Designing a minibinder against a MarR family regulator

A phenylalanine lies amid the binding site on our target, a DNA-binding MarR family transcriptional regulator from Actinomycetes. Much of the surface around its ring is nonpolar, with charged residues farther out.

Target sequence: MTSAAAAGSAAERARASSEVRHARHRLDDALHAPVRFSIAAALASVDEAEFAVVRDTVEISDSVLSRQVATLESAGYVKVRKGYVGKRPRTWLSLTRQGRTAWQGHLLALREIAGDPS

Starting binder, 94 residues: DDEEEAEATFAESLKIVLLFSLAVAENLEDYMKALKKNPDLGSPELKALRKKQRELFSKLVKVVALGEQIEQAVKDKDKAKYRKAFAEMKAVAS

The two are predicted to dock like this:
């Protein structure tokens, strides 16, 4: 009786741990790093944002943001649009369609892992 | 059983990392929506969201780094290392 109950509880914990480990493989490394995660999160709720706005929101340097954007752009997740406001050059960042799909999939994986407290 | 403990430690540490990740994402969504509505960076709402962002991001960086240490220590079967790193992670998360 006690042994059967203990075995049932251990089986439940093993199943939960196995599900977390399987879900871990669905996490996207390009989106998992804290700085890139923050950039994607900031862009996900808007159509586009100025480079300076994203830089100031995430509180990183121009050079750090440029490098992280290049990584996200290489992954196909971020698009860079250059233009002008008056005579001043401006750069805008947005998630591509592929990037928005990847972001939503990443969030679903996070919720599956984090939203099942045992 | 050492293998069972190691796997449980890894799974629990990953859940903590992902909870902070979701908190960061939620706060940034709120910030960007508020900024679109009112781009006044001096407003109390935007200031509060920025303050919370700094706190959440600082913790996220720490728990991600500790999570990597735990993952490696589990692979190395180094019980002392993953126990210590997990205790540190719980302290950050509390």
């Amino acid at each position: 009786m006690t042994s059967a109950a203990a075995a049932g509880s251990a089986a439940e914990r093993a199943r939960a741990s196995s599900e977390v480990r399987h879900a871990r493989h669905r996490l996207d490394d390009a989106l998992h790093a804290p700085v890139r995660f923050s950039i994607a999160a900031a862009l996900a709720s808007v159509d586009e944002a100025e480079f300076a706005v994203v830089r100031d929101t995430v509180e990183i340097s121009d050079s750090v943001l440029s490098r992280q954007v290049a990584t996200l752009e290489s992954a196909g997740y971020v698009k860079v649009r250059k233009g002008y406001v008056g005579k001043r050059p401006r750069t805008w960042l947005s998630l591509t369609r592929q990037g928005r799909t990847a972001w939503q999939g990443h969030l679903l994986a996070l919720r599956e892992i984090a939203g099942d407290p045992s | 059983d050492d293998e069972e403990e190691a796997e449980a430690t890894f799974a629990e540490s990953l859940k903590i990392v992902l909870l902070f990740s979701l908190a960061v994402a939620e706060n940034l969504e709120d910030y960007m929506k508020a900024l679109k509505k009112n781009p006044d960076l001096g407003s109390p709402e935007l200031k509060a969201l920025r303050k919370k962002q700094r706190e959440l991001f600082s913790k996220l960086v720490k728990v991600v780094a500790l999570g990597e240490q735990i993952e490696q220590a589990v692979k190395d079967k180094d019980k002392a290392k993953y126990r210590k790193a997990f205790a540190e992670m719980k302290a950050v998360a509390s």

All structures and effects on binding described here are computed, not measured in an experiment.

The binder's first helix runs across target Phe37 and also meets target Arg24, Leu110 and Ala42. Its second helix covers target Pro34 and forms salt bridges with target Glu59. Each variant is made from, and compared with, the best design so far, called the baseline.

1. Glu4Gln removes a charge near the binder's N-terminus, where the glutamate only grazes target Ala10 and Arg13. For this variant, the predicted affinity holds steady, and the baseline stays. Gln4 has no lasting contact, although binder Lys33 now meets target Ser45. Position 4 is probably too peripheral for its charge to matter.

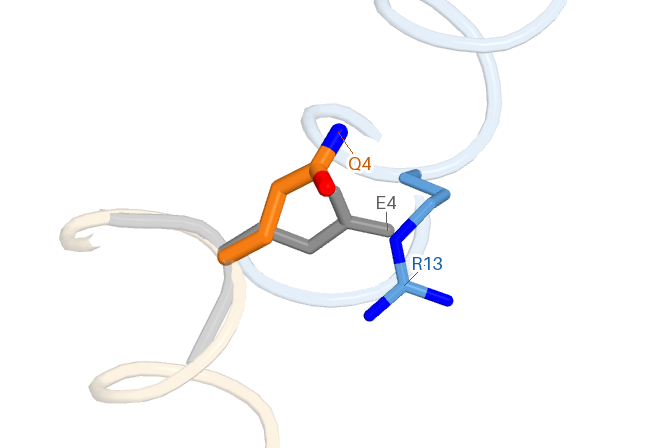
Glu4Gln near target Arg13, with the old binder laid onto the new pose, the old side chain in gray, the new one in orange and the target in blue. Throughout, dashed lines are the polar contacts of just the one model drawn; some don't hold up in repeat predictions, and the text doesn't count them.

2. Leu19Tyr puts an aromatic ring in the first helix, in place of a leucine that rests against target Ala114. The variant is predicted to be a weaker binder than the baseline and is set aside. Tyr19 finds no steady partner, and contacts shift along the helix, with binder Leu18 losing target Leu27. The rigid ring may be hard to seat here.

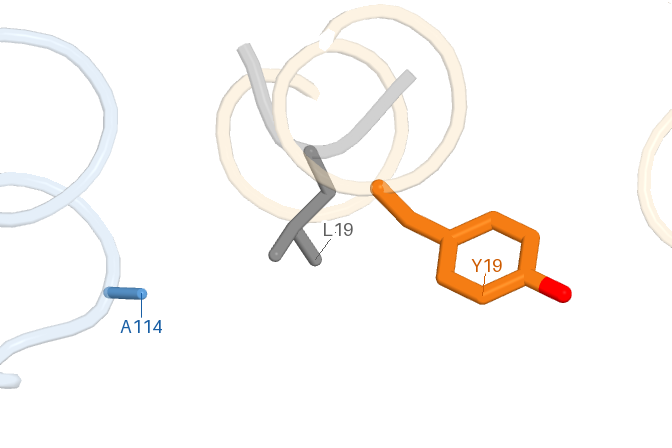
Leu19Tyr beside target Ala114.

3. Met32Gln places a polar amide where the binder's methionine lies against target Ala42 and Val46. The change gives a computed affinity that is severely compromised, so Met32 stays. The variant cannot be placed reliably on the target, which leaves its contacts unknown. A plausible reason is that an amide gives up hydrogen bonds to water on burial, and these nonpolar side chains cannot replace them.

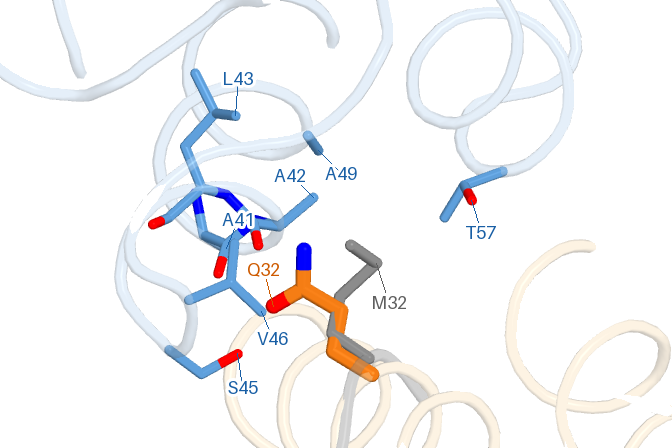
Met32Gln laid onto the earlier design's pose, among target residues including Ala42, Ser45 and Val46.

4. Met32Trp offers the same patch, target Ala42 and Val46, a large and mostly nonpolar ring. This sequence is modelled to bind far more loosely, and the baseline stands. Again no trustworthy bound arrangement emerges. Taken with glutamine, the result suggests that this spot needs a side chain both hydrophobic and slim, as methionine is.

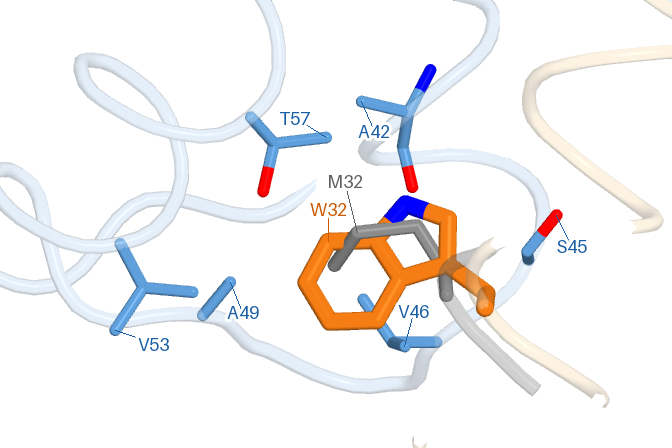
Met32Trp with target residues including Ala42, Val46, Val53 and Thr57.

5. Leu19Gln exchanges the leucine next to target Ala114 for a flexible polar residue. Predicted binding improves, and this variant becomes the baseline. Gln19 forms a hydrogen bond to the backbone of target Ala114, while binder Phe10 gains contact with target Arg24. Backbone groups near a helix end often lack partners, so the bond may help, as may a side chain that adapts more easily than leucine or tyrosine.

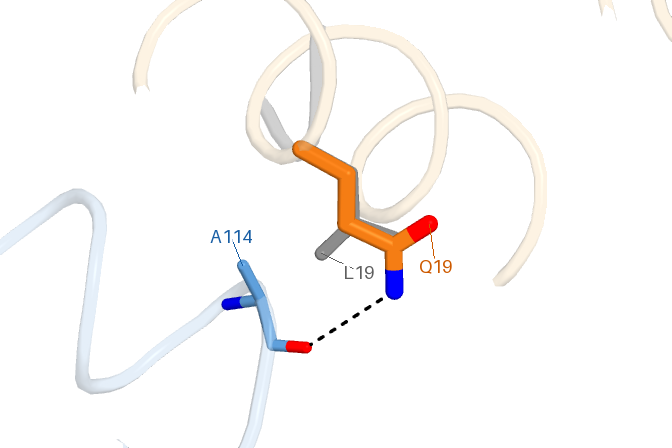
Leu19Gln beside target Ala114.

6. Ala11Tyr greatly enlarges a first-helix residue that touches target Val20. For this variant, the computed affinity declines, so Ala11 is retained. Tyr11 reaches the same valine without gaining a partner, and neighbouring binder Phe10 loses target Arg21. The added bulk probably disturbs a close approach that alanine allows.

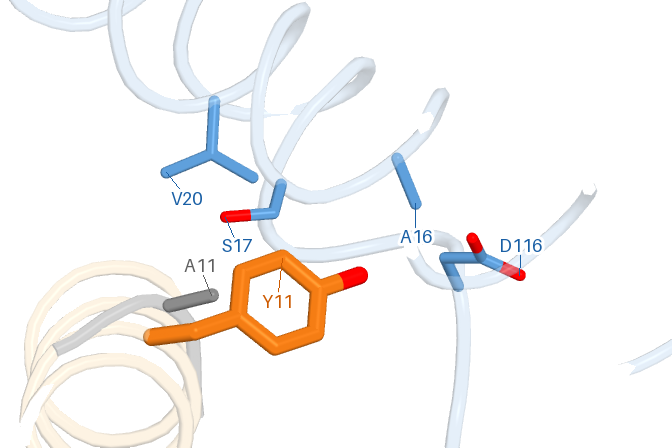
Ala11Tyr with target Ala16, Ser17, Val20 and Asp116.

7. Leu18Ser puts a small polar residue in place of a leucine nestled against target Leu27, Leu110 and Ile113. The variant is predicted to be a stronger binder, and Ser18 joins Gln19 in the baseline. Serine keeps target Leu110 and Ile113 and trades Leu27 for Ala114. Binder Ser21 also reaches target Leu110 and binder Leu14 meets target Val20, while binder Glu29 slips from target Ser45. Losing a leucine from a hydrophobic patch is usually costly, but here a smaller residue may let the helix settle better.

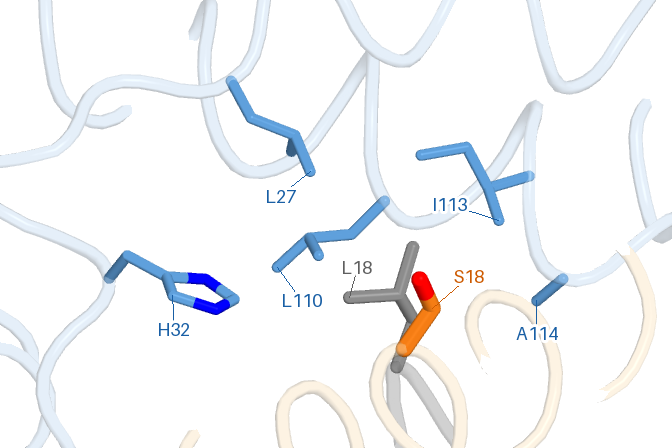
Leu18Ser with target Leu27, His32, Leu110, Ile113 and Ala114.

8. Ser21Phe introduces a ring where serine contacts target Phe37 and Leu110. The change gives an improved predicted affinity and is carried forward with Ser18 and Gln19. Phe21 keeps both partners and adds target His32. Nearer the N-terminus, binder Glu7 loses its salt bridge to target Arg21, and binder Ala11 and Leu14 leave target Val20. Filling the space beside the target's phenylalanine apparently outweighs these losses.

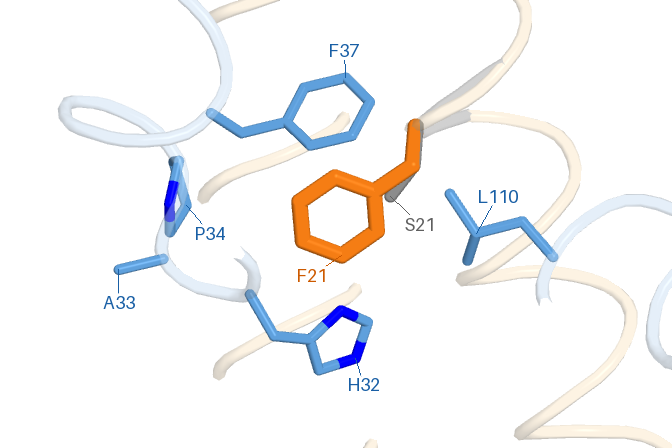
Ser21Phe with target His32, Ala33, Pro34, Phe37 and Leu110.

9. Gln19Met replaces the amide with a thioether at a position that, in this baseline, only brushes target Ala114. The sequence is expected to bind about as tightly as before, so Gln19 stays. Met19 makes the same faint contact. The amide thus looks dispensable in this background, and a slender, flexible shape may be what the two residues usefully share.

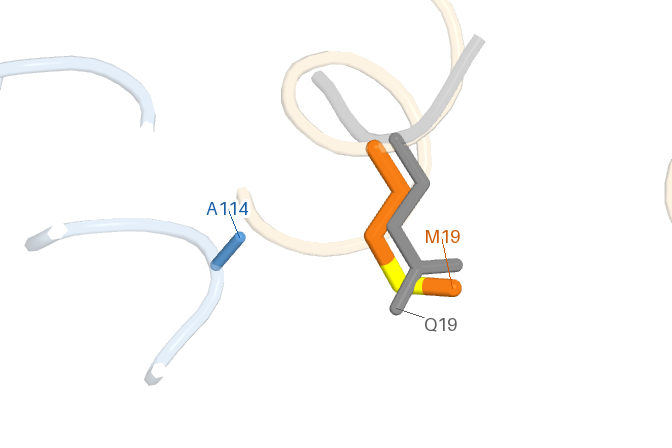
Gln19Met beside target Ala114.

10. Phe21Trp enlarges the ring that sits against target His32, Phe37 and Leu110. Modelled binding holds steady, and the baseline keeps Phe21. Trp21 extends to target Ala33 and Pro34 as well, and binder Met32 gains target Thr57, but binder Val64 loses target Pro34. Phenylalanine may already supply most of the useful burial.

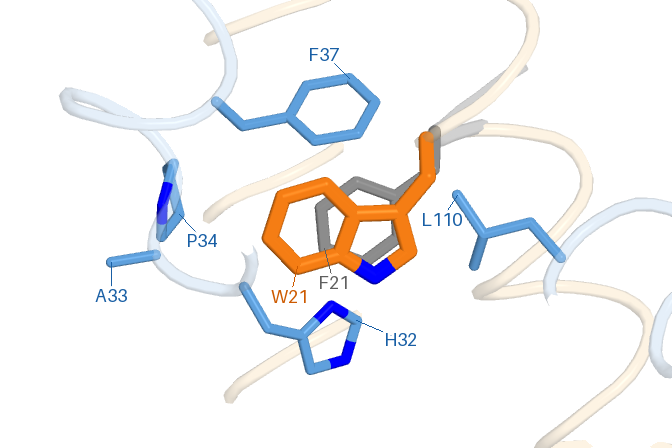
Phe21Trp with target His32, Ala33, Pro34, Phe37 and Leu110, the old binder laid onto the new pose.

11. Glu29Lys reverses the charge of a first-helix residue in marginal contact with target Ser45. For this variant, the predicted affinity is about the same, and the change is not kept. Lys29 likewise only skims the serine, which suggests that neither charge has an important partner on the target.

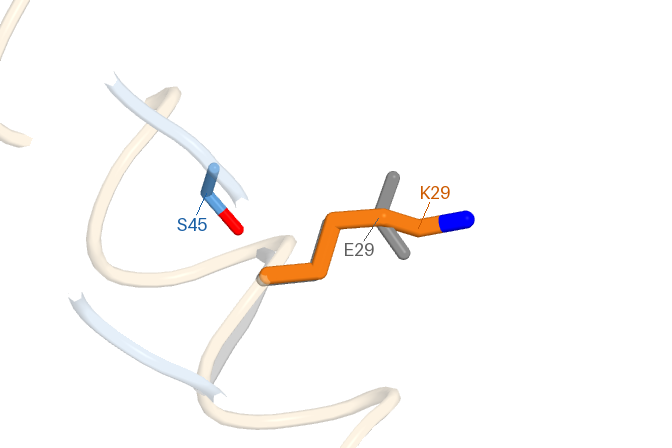
Glu29Lys beside target Ser45.

12. Phe57Tyr adds a hydroxyl to the second-helix ring that covers target Pro34 and Val35. The variant is computed to be an equally effective binder, leaving the baseline as it is. Tyr57 keeps both contacts, while binder Phe21 gains target Pro34 and binder Met32 gains target Thr57. The shared ring probably does the work, since the hydroxyl makes no hydrogen bond to the target.

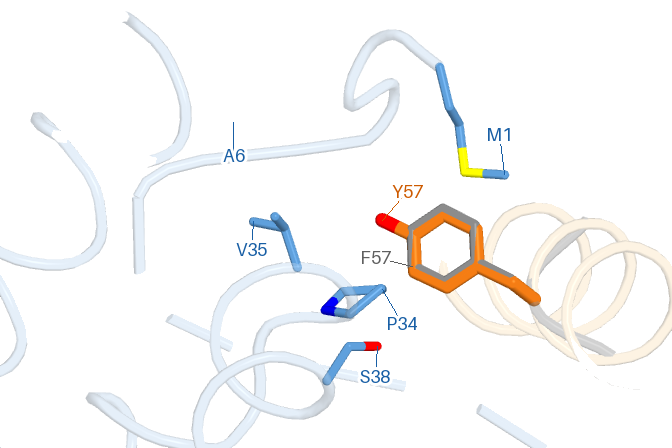
Phe57Tyr with target residues including Pro34, Val35 and Ser38, the old binder laid onto the new pose.

13. Leu22Ala trims a first-helix leucine that leans on target Leu110 and Arg111. The change gives a predicted affinity that is conserved, and Leu22 stays. Ala22 has no persistent contact, while binder Gln19 regains its hydrogen bond to the backbone of target Ala114. That bond might compensate, or the leucine may simply contribute little.

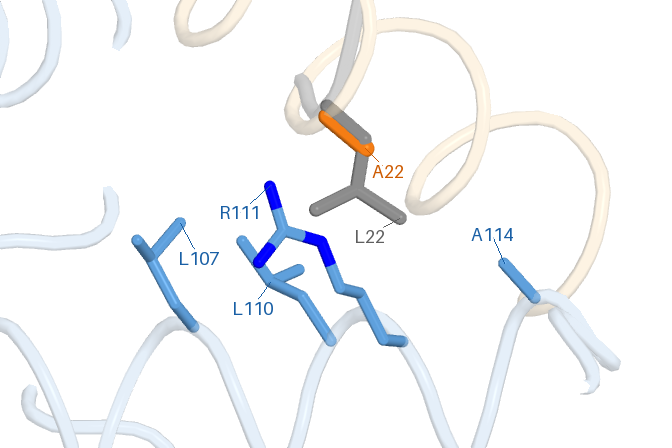
Leu22Ala with target Leu107, Leu110, Arg111 and Ala114.

14. Phe21Tyr adds a hydroxyl to the ring lodged among target His32, Phe37 and Leu110. The sequence is modelled to bind with much the same tightness and is not adopted. Tyr21 keeps these partners and hydrogen bonds to the backbone of target His32, but binder Val61 and Val64 lose target Pro34. With phenylalanine, tryptophan and tyrosine faring alike, the aromatic ring seems to be what counts.

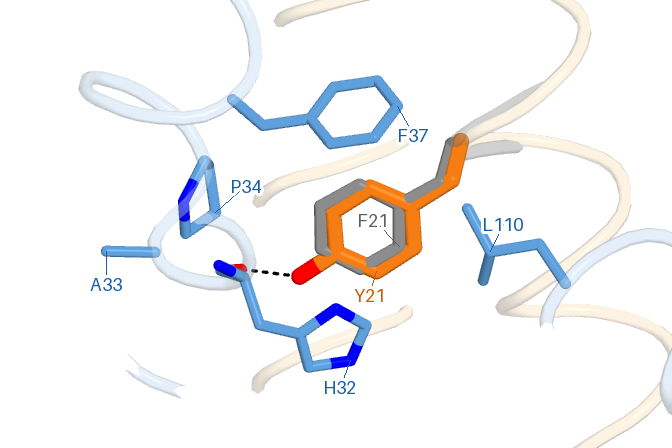
Phe21Tyr with target His32, Ala33, Pro34, Phe37 and Leu110.

15. Val61Phe enlarges a second-helix residue that abuts target Pro34. Predicted binding stays level with the baseline, which retains Val61. Despite its size, Phe61 makes only glancing contact with the proline, so its extra surface probably lies outside the interface.

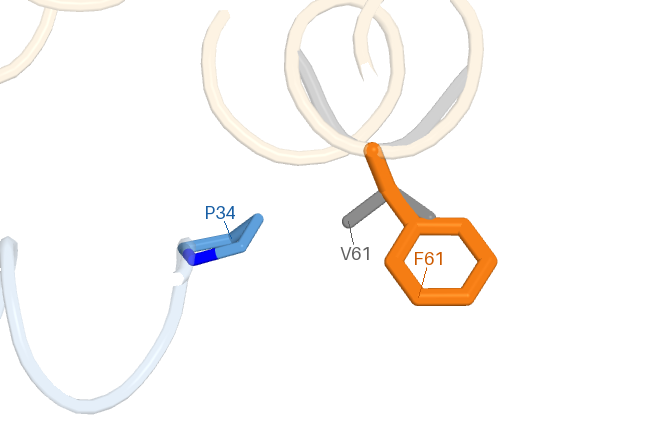
Val61Phe beside target Pro34.

16. Leu22Gly removes altogether the side chain that meets target Leu110 and Arg111. For this variant, the computed affinity holds steady, and the baseline is unchanged. Gly22 has no stable contact, and binder Val64 loses target Pro34. No compensating hydrogen bond appears this time, so the simplest reading of both alanine and glycine is that Leu22 adds little.

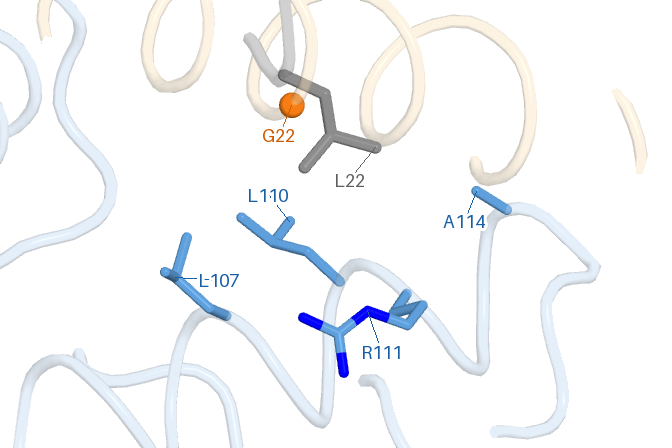
Leu22Gly with target Leu107, Leu110, Arg111 and Ala114.

The best design overall is Leu18Ser+Leu19Gln+Ser21Phe. It is predicted to bind far better than the start, and its interface is modelled with confidence.

Final sequence: DDEEEAEATFAESLKIVSQFFLAVAENLEDYMKALKKNPDLGSPELKALRKKQRELFSKLVKVVALGEQIEQAVKDKDKAKYRKAFAEMKAVAS

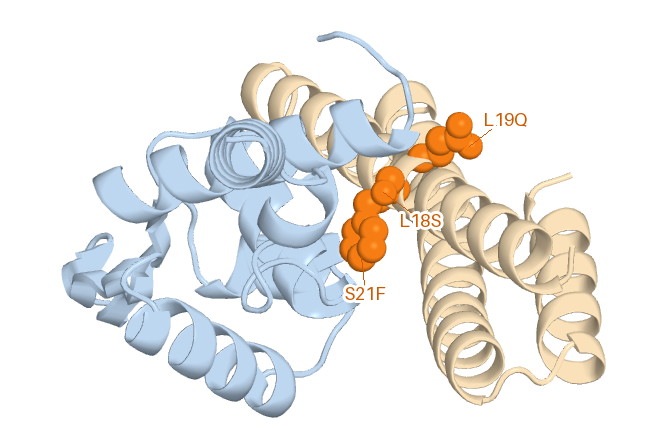
The whole final complex, with the target pale blue, the binder pale orange and the side chains that differ from the start as orange spheres.

What does this target want from a binder? The predictions favor an aromatic ring at binder position 21, set against target His32, Phe37 and Leu110. They also favor a small residue, serine, at 18 beside target Leu110 and Ile113, a flexible glutamine or methionine at 19, and a slim hydrophobic methionine at 32 against target Ala42 and Val46. Either phenylalanine or tyrosine serves at 57, over target Pro34 and Val35.

The modelled interface also includes binder Val24 and Ala25 on target Phe37, binder Leu28 on target Ser38 and Ala41, and salt bridges from binder Arg50 and Arg54 to target Glu59, although no variant tests their worth. Binder positions 4, 22, 29 and 61 tolerate the changes tried. The predictions argue against tyrosine at 11 or 19, and most strongly against polar glutamine or bulky tryptophan at 32.